Side-chain choices in a minibinder against a plant yippee-like protein

How do you grip a surface where oily and aromatic side chains sit among charges and exposed backbone? That was the problem posed by this site on Protein yippee-like, from Mesangiospermae, where a binder has to cover nonpolar patches without leaving polar groups buried and unpaired. The structures and the effects of substitutions described here were all computed, not measured.

The target: MEEVNGLRLYCCSNCRNHVALHDDVISKAFQGKSGRAFLFGHALNVSVGSKEDRELMTGLHTVADVYCSDCKQVLGWKYERAYEESQKYKEGKFVLEKAKIVRENCY

The starting 85-residue minibinder: GEEDDEDIEINESPEELIKMAENFKEESEERFNYLMKIGRKYHRRKLRRAGKAGYKLEPDPMDFEEAVETAIKLLREEIEAEKAQ

This is the structural model for those sequences.
Amino acid sequence: MEEVNGLRLYCCSNCRNHVALHDDVISKAFQGKSGRAFLFGHALNVSVGSKEDRELMTGLHTVADVYCSDCKQVLGWKYERAYEESQKYKEGKFVLEKAKIVRENCY
Amino acid sequence: GEEDDEDIEINESPEELIKMAENFKEESEERFNYLMKIGRKYHRRKLRRAGKAGYKLEPDPMDFEEAVETAIKLLREEIEAEKAQ
Repeated sequence: MEEVNGLRLYCCSNCRNHVALHDDVISKAFQGKSGRAFLFGHALNVSVGSKEDRELMTGLHTVADVYCSDCKQVLGWKYERAYEESQKYKEGKFVLEKAKIVRENCY
Repeated sequence: GEEDDEDIEINESPEELIKMAENFKEESEERFNYLMKIGRKYHRRKLRRAGKAGYKLEPDPMDFEEAVETAIKLLREEIEAEKAQ
């Protein structure tokens, strides 16, 4: 399936602030113990919190929680650094929880 | 809760699991879930070896390819840890 229109947006599930573009999706195929998540190249109208080192299953990372700039809902996190070579493609990218975002319009 | 030392039952050896994971050429929901189960078990074992038994597992979203690679890496670390004893 080719990419759908780049005009679609993702919004904060709580306040509908625009937080990501469809064109910035890198992957919708992520799964975790607590639910599905999407990896984005960029995020909009978010605040990035304090950097923290975490020992994730995929290895040591420095991450920062990501908040909706309007309502402050935690949306996911930003990968600030990945110490495993296989994970470096995530550096600078945002993982946002599917449960915390909604599409602006269903097409 | 779910992190309170529940042993995840996997009967295959770490070496058998590596061979199985290396043969996962195509994604399926069943394969993905099994890889995540392997990953959680051996990540918890790694934390226990490091003296971090009380460490809570963070949600760790990954795609299928990462689940394969992560499971294999953790299994290899388990094998090496066993040989060091």

Each variant was made from the running best, initially the starting design. Target residues are labelled as such, and all others are the binder's.

The variant with R40->P and H43->E, both in helix 3, was predicted to be a much weaker binder than the start. H43 had hydrogen-bonded to the backbone of target E55 and rested against target L56 and M57, while R40 only grazed the site. No reliable complex emerged. Proline may have disrupted the helix, or glutamate may have repelled target E55.

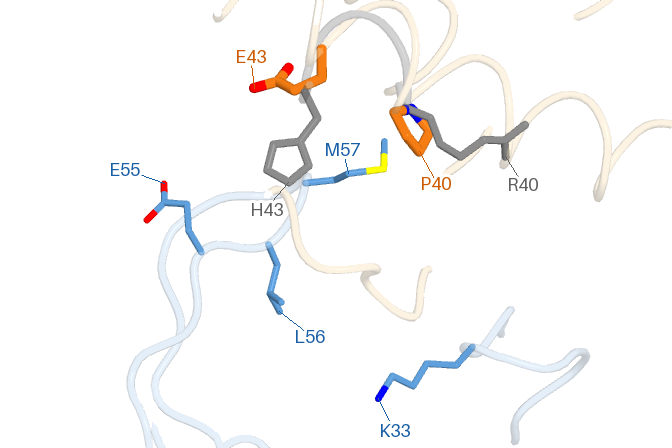
H43->E and R40->P near target K33, E55, L56 and M57, with old side chains gray, new ones orange and target residues blue. Here and below, any dashes link polar atoms that lie close in one sampled model; some don't hold up in repeat predictions, and the text doesn't count them.

Changing F32->V in helix 3 and L74->K in helix 4 made the modelled hold far looser. F32 had leaned on target Q31 and L74 had brushed target M57, but the variant could not be placed with confidence. Valine has less reach than phenylalanine, and lysine may have unsettled the binder's own packing.

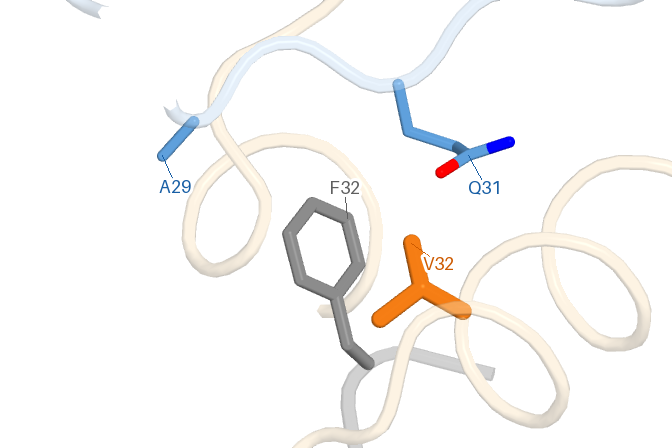
F32->V beside target A29 and Q31.

With D60->N in the loop and E66->Q in helix 4, much predicted affinity was lost. D60 had hydrogen-bonded to the backbone of target M57 and T58. E66 had hydrogen-bonded to target Q87 and Y89 and formed a salt bridge with target K90. The similarly shaped amides gave no dependable pose, suggesting that at least one of the charges mattered.

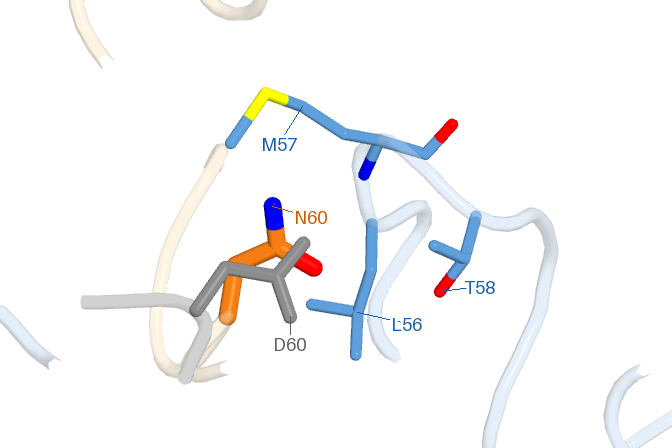
D60->N beside target L56, M57 and T58.

Per the model, the loop substitutions D60->I and P61->V probably impaired recognition. P61 had nestled among target F30, A37, W77 and V95, and the variant's placement was uncertain. Isoleucine cannot make aspartate's side-chain hydrogen bonds, and valine lacks proline's backbone constraint, so either could have been responsible.

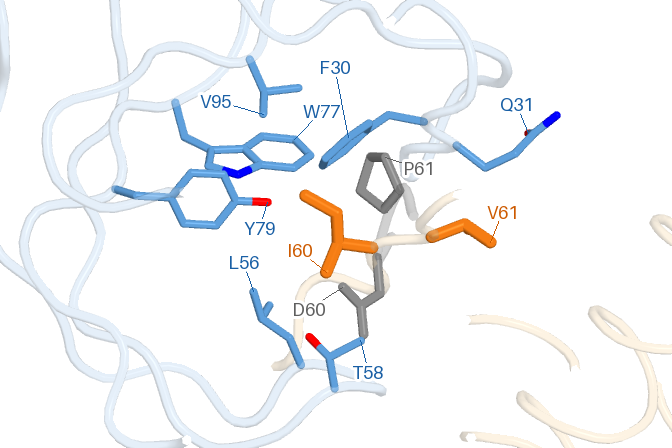
D60->I and P61->V among target F30, L56, T58, W77 and V95.

For predicted binding, E2->A near the N-terminus with H43->R was beneficial, and this became the running best. Position 2 lost a marginal contact with target K33. R43 lay against target M57 and G59, giving up histidine's hydrogen bond. Elsewhere, M36 reached target M57, while L47 and L57 reached target E55. That broader packing may explain the gain, though neither substitution was isolated.

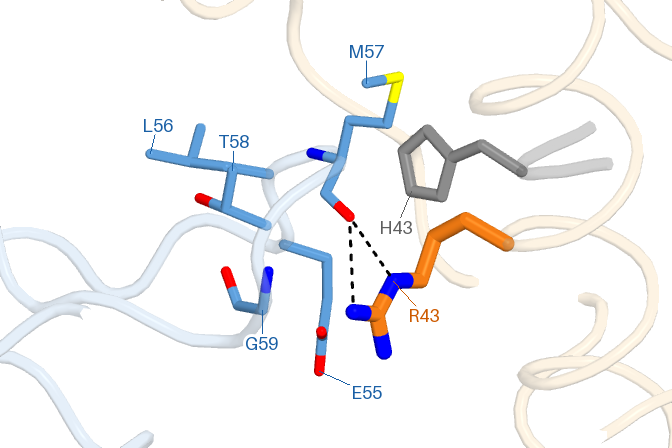
H43->R beside target E55, M57 and G59.

Computed affinity decreased sharply with K56->M in the loop and K73->E in helix 4. K56 had hardly met target E55, whereas K73 had formed a salt bridge with target E84. There was no trustworthy new pose, but turning that attraction into repulsion is a plausible cause.

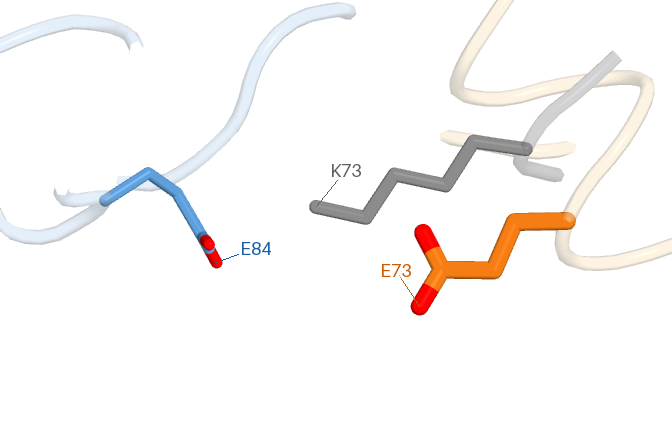
K73->E near target E84, overlaid on the earlier design's pose.

The single substitution D60->E gave a much stronger predicted binder and was carried forward. Aspartate had hydrogen-bonded to target T58 and the backbone of target M57. Glutamate bonded to both side chain and backbone of target T58, and added a hydrogen bond to target Y79 and a salt bridge with target K90. One extra methylene apparently brought the same charge within reach of more partners.

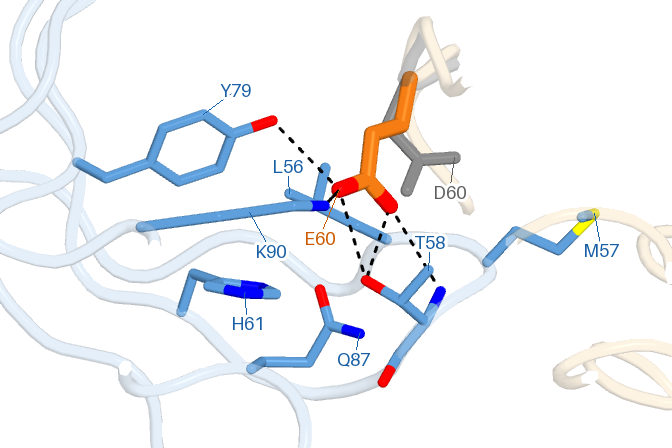
D60->E among target M57, T58, Y79 and K90.

Changing F32->Y along with D63->S in the loop loosened the predicted hold. Tyrosine stayed against target Q31 and added a hydrogen bond to its backbone, while serine kept aspartate's contacts with target A29 and F30. These contacts do not explain the decline.

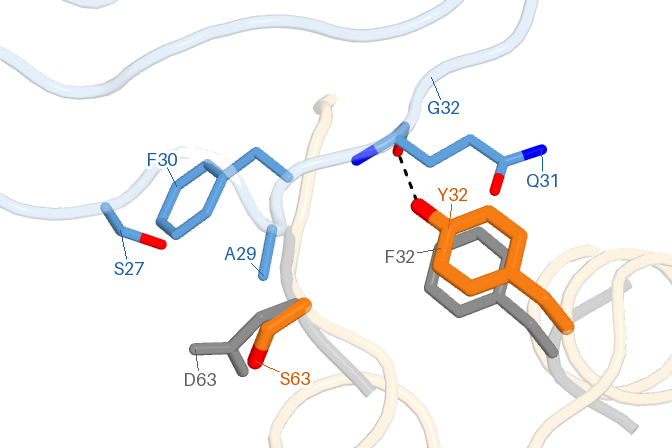
D63->S and F32->Y near target A29, F30 and Q31.

As a result of Y55->V and D63->P, both in the loop, predicted affinity was gained, and both were kept. Valine touched target E55 as tyrosine had, and proline inherited the contacts with target A29 and F30. With the partners unchanged, the cause is unclear. Proline might have stiffened the loop or suited that nonpolar patch, but valine could also have contributed.

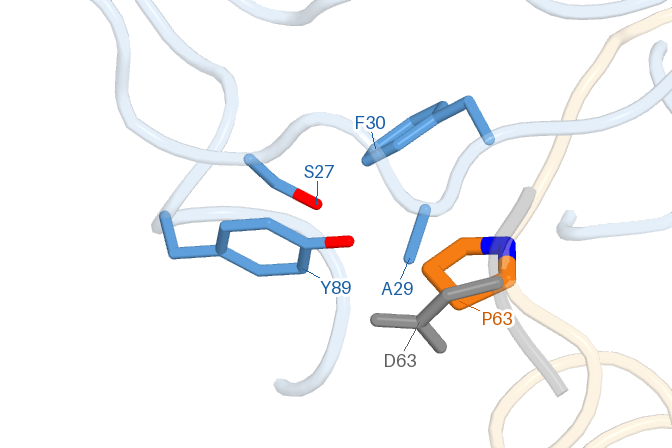
D63->P beside target A29, F30 and Y89.

According to the model, E27->Y in a loop together with F32->S probably impaired recognition. Y27 turned a glancing contact with target Q31 into packing and a hydrogen bond, but S32 lost phenylalanine's contact with that residue. P61 also slipped from target W77, and P63 from target A29. The new tyrosine seemingly could not make up for these losses.

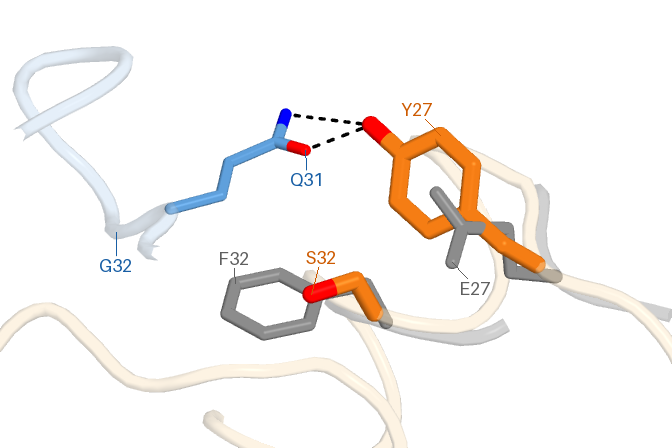
E27->Y and F32->S beside target Q31 and G32.

For modelled binding, the loop pair L57->D and E60->K was highly detrimental. L57 had lain against target E55 and L56, and E60 had engaged target T58, Y79 and K90. No convincing complex remained. Charge repulsion is a reasonable guess at both positions, with aspartate near target E55 and lysine near target K90.

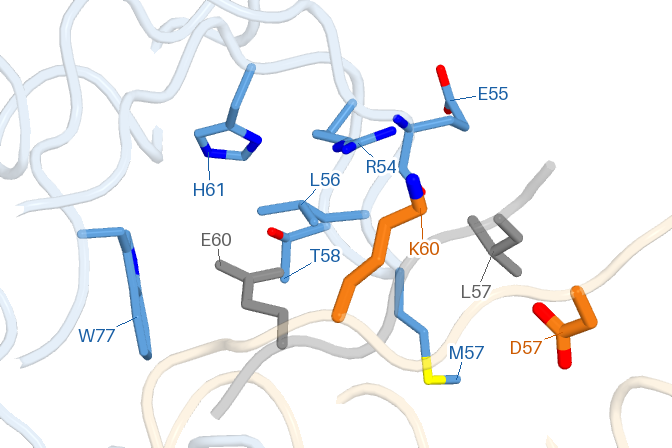
E60->K and L57->D near target E55, L56, T58 and W77.

Predicted affinity increased with G39->I and R43->H in helix 3, giving a new running best. Isoleucine pressed against target M57, which glycine had scarcely reached. The restored histidine kept arginine's packing and backbone hydrogen bond at target M57 and added a hydrogen bond to target E55, although K52 lost its salt bridge there. Fuller coverage of the methionine may have helped. Since both directions of the histidine and arginine swap appeared in improved pairs, neither residue was shown to be superior.

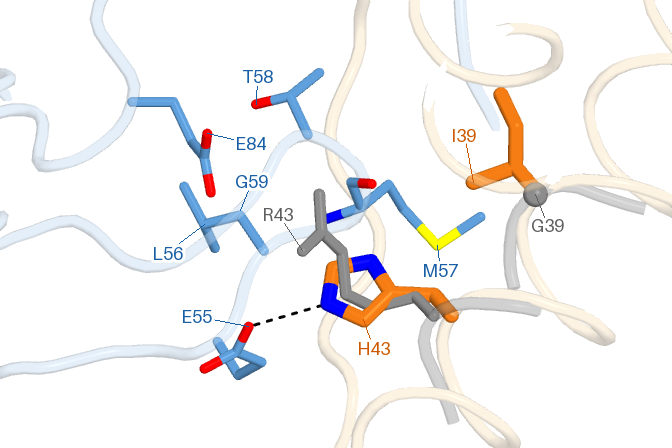
R43->H and G39->I near target E55, L56 and M57.

The variant carrying F32->E and L47->R in helix 3 was a far weaker predicted binder. F32 had met target Q31 and L47 target E55, and no credible pose was found after the change. Arginine might look like a natural partner for that glutamate, but charging two hydrophobic positions may have cost packing at the interface or within the binder.

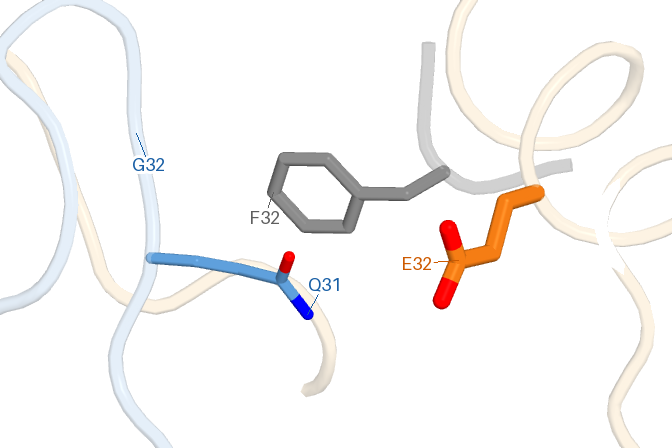
F32->E near target Q31 and G32, overlaid on the earlier design's pose.

Changing M36->Q in helix 3 and L57->S in the loop left the computed hold much looser. Both original residues had packed against target M57, and L57 against target E55 too, whereas their polar replacements only skimmed them. H43 also traded its hydrogen bonds for one to the backbone of target L56. This suggests that the target methionine favored nonpolar neighbors.

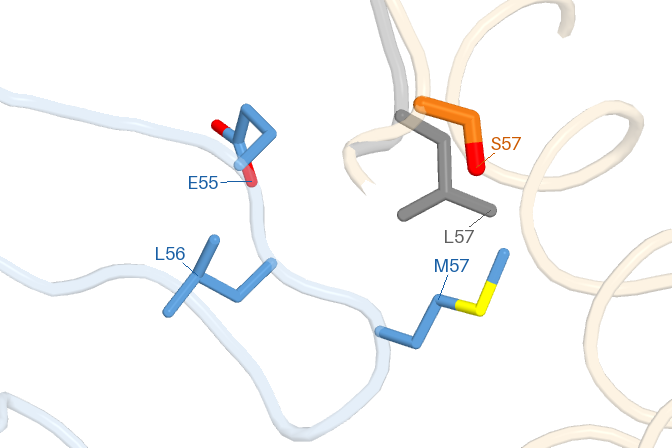
L57->S beside target E55, L56 and M57.

Through L47->V alone, a great deal of predicted affinity was lost. Valine still touched target E55, but E58 lost its packing against target E55 and L56. A shorter, beta-branched side chain is less comfortable in a helix and may have supported the nearby loop less well.

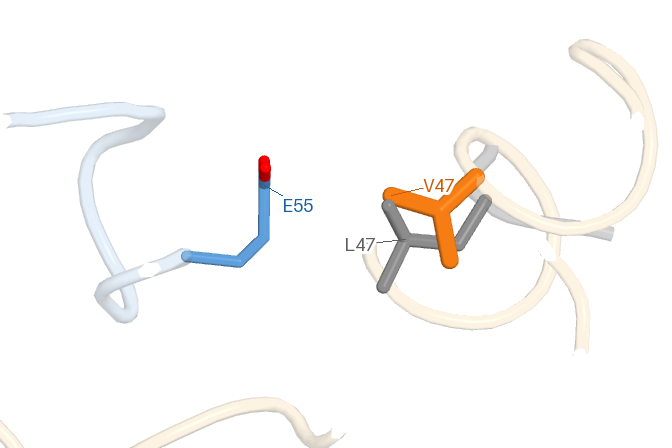
L47->V beside target E55.

In the model, F32->S with E58->D in the loop probably impaired recognition. Serine again let go of target Q31. D58 preserved the backbone-to-backbone hydrogen bonds with target E55 and M57 but lost glutamate's packing along target R54, E55 and L56. Either loss of side-chain contact could account for the result.

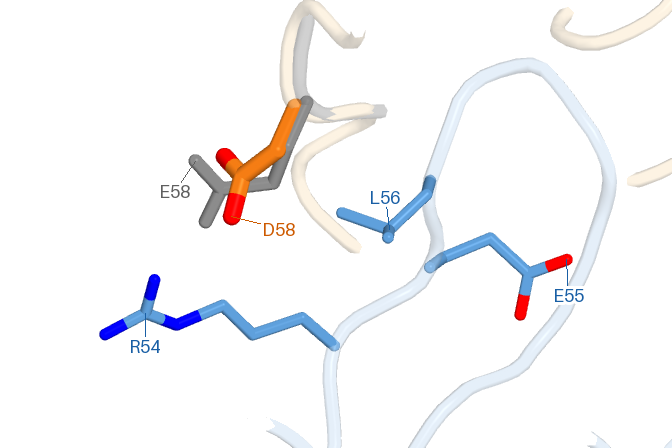
E58->D beside target R54, E55 and L56.

For predicted binding, K56->N with P61->I in the loop was strongly detrimental. Position 56 remained peripheral, and isoleucine touched target F30, Q31, A37 and W77 just as proline had, although E60 came away from target W77. The contacts explain little of so large a drop, but proline may have been setting the loop's shape.

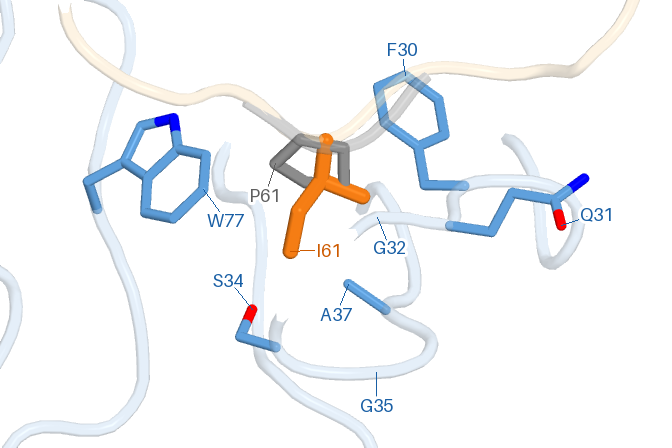
P61->I among target F30, Q31, A37 and W77.

Expected affinity decreased greatly for the loop variant P59->V with P63->F. V59 lost proline's contact with target K33, and F63 left target F30 for target S27, A29 and Y89. E58 also lost packing against target E55 and L56. Removing two prolines may have relaxed the loop, or the bulky ring may have displaced it.

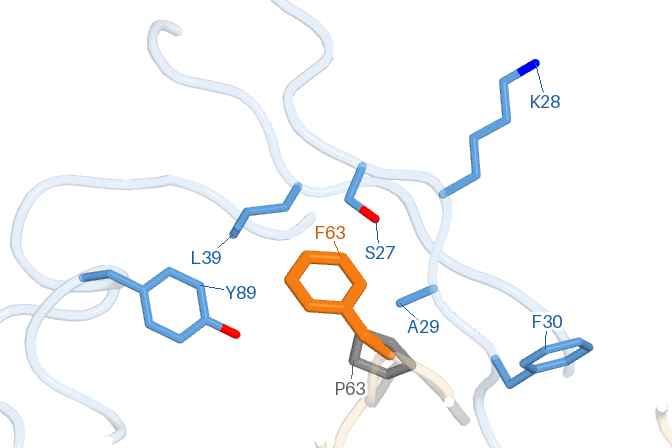
P63->F near target S27, A29, F30 and Y89.

The best design overall combined E2->A, G39->I, Y55->V, D60->E and D63->P, with histidine back at position 43. It was predicted to bind far better than the start, with a confidently modelled interface.

Its sequence: GAEDDEDIEINESPEELIKMAENFKEESEERFNYLMKIIRKYHRRKLRRAGKAGVKLEPEPMPFEEAVETAIKLLREEIEAEKAQ

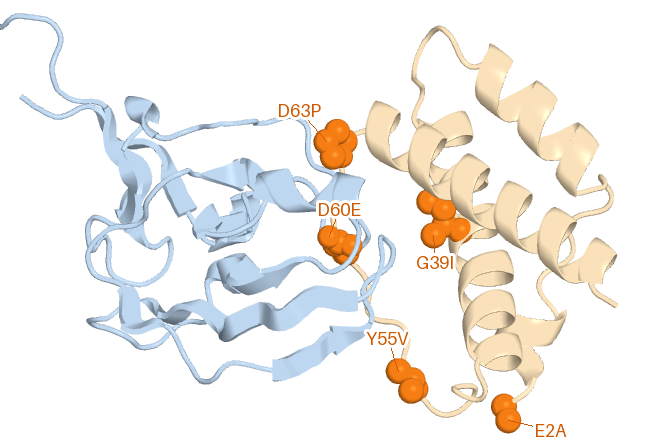
The final complex, with the target pale blue, the binder pale orange and side chains that differ from the start as orange spheres.

The predictions favored an interface carried by binder loop residues 57 to 63, with E58 and M62 pairing backbone to backbone with the target. The clearest preference was glutamate at 60, long enough to reach target Y79 and K90. Around it, the favored loop had leucine at 57, glutamate at 58 and prolines at 59, 61 and 63, the last two against target F30, though that evidence came from paired substitutions.

On helix 3, the predictions favored leucine over valine at 47, phenylalanine at 32 against target Q31, and nonpolar residues at 36 and 39 around target M57, with histidine or arginine at 43. Helix 4 supplied E66 toward target Q87 and Y89, and K73 opposite target E84. The predictions argued against placing like charges near target E84 or K90, making the hydrophobic contact positions smaller or more polar, putting proline into helix 3, and taking it out of the loop.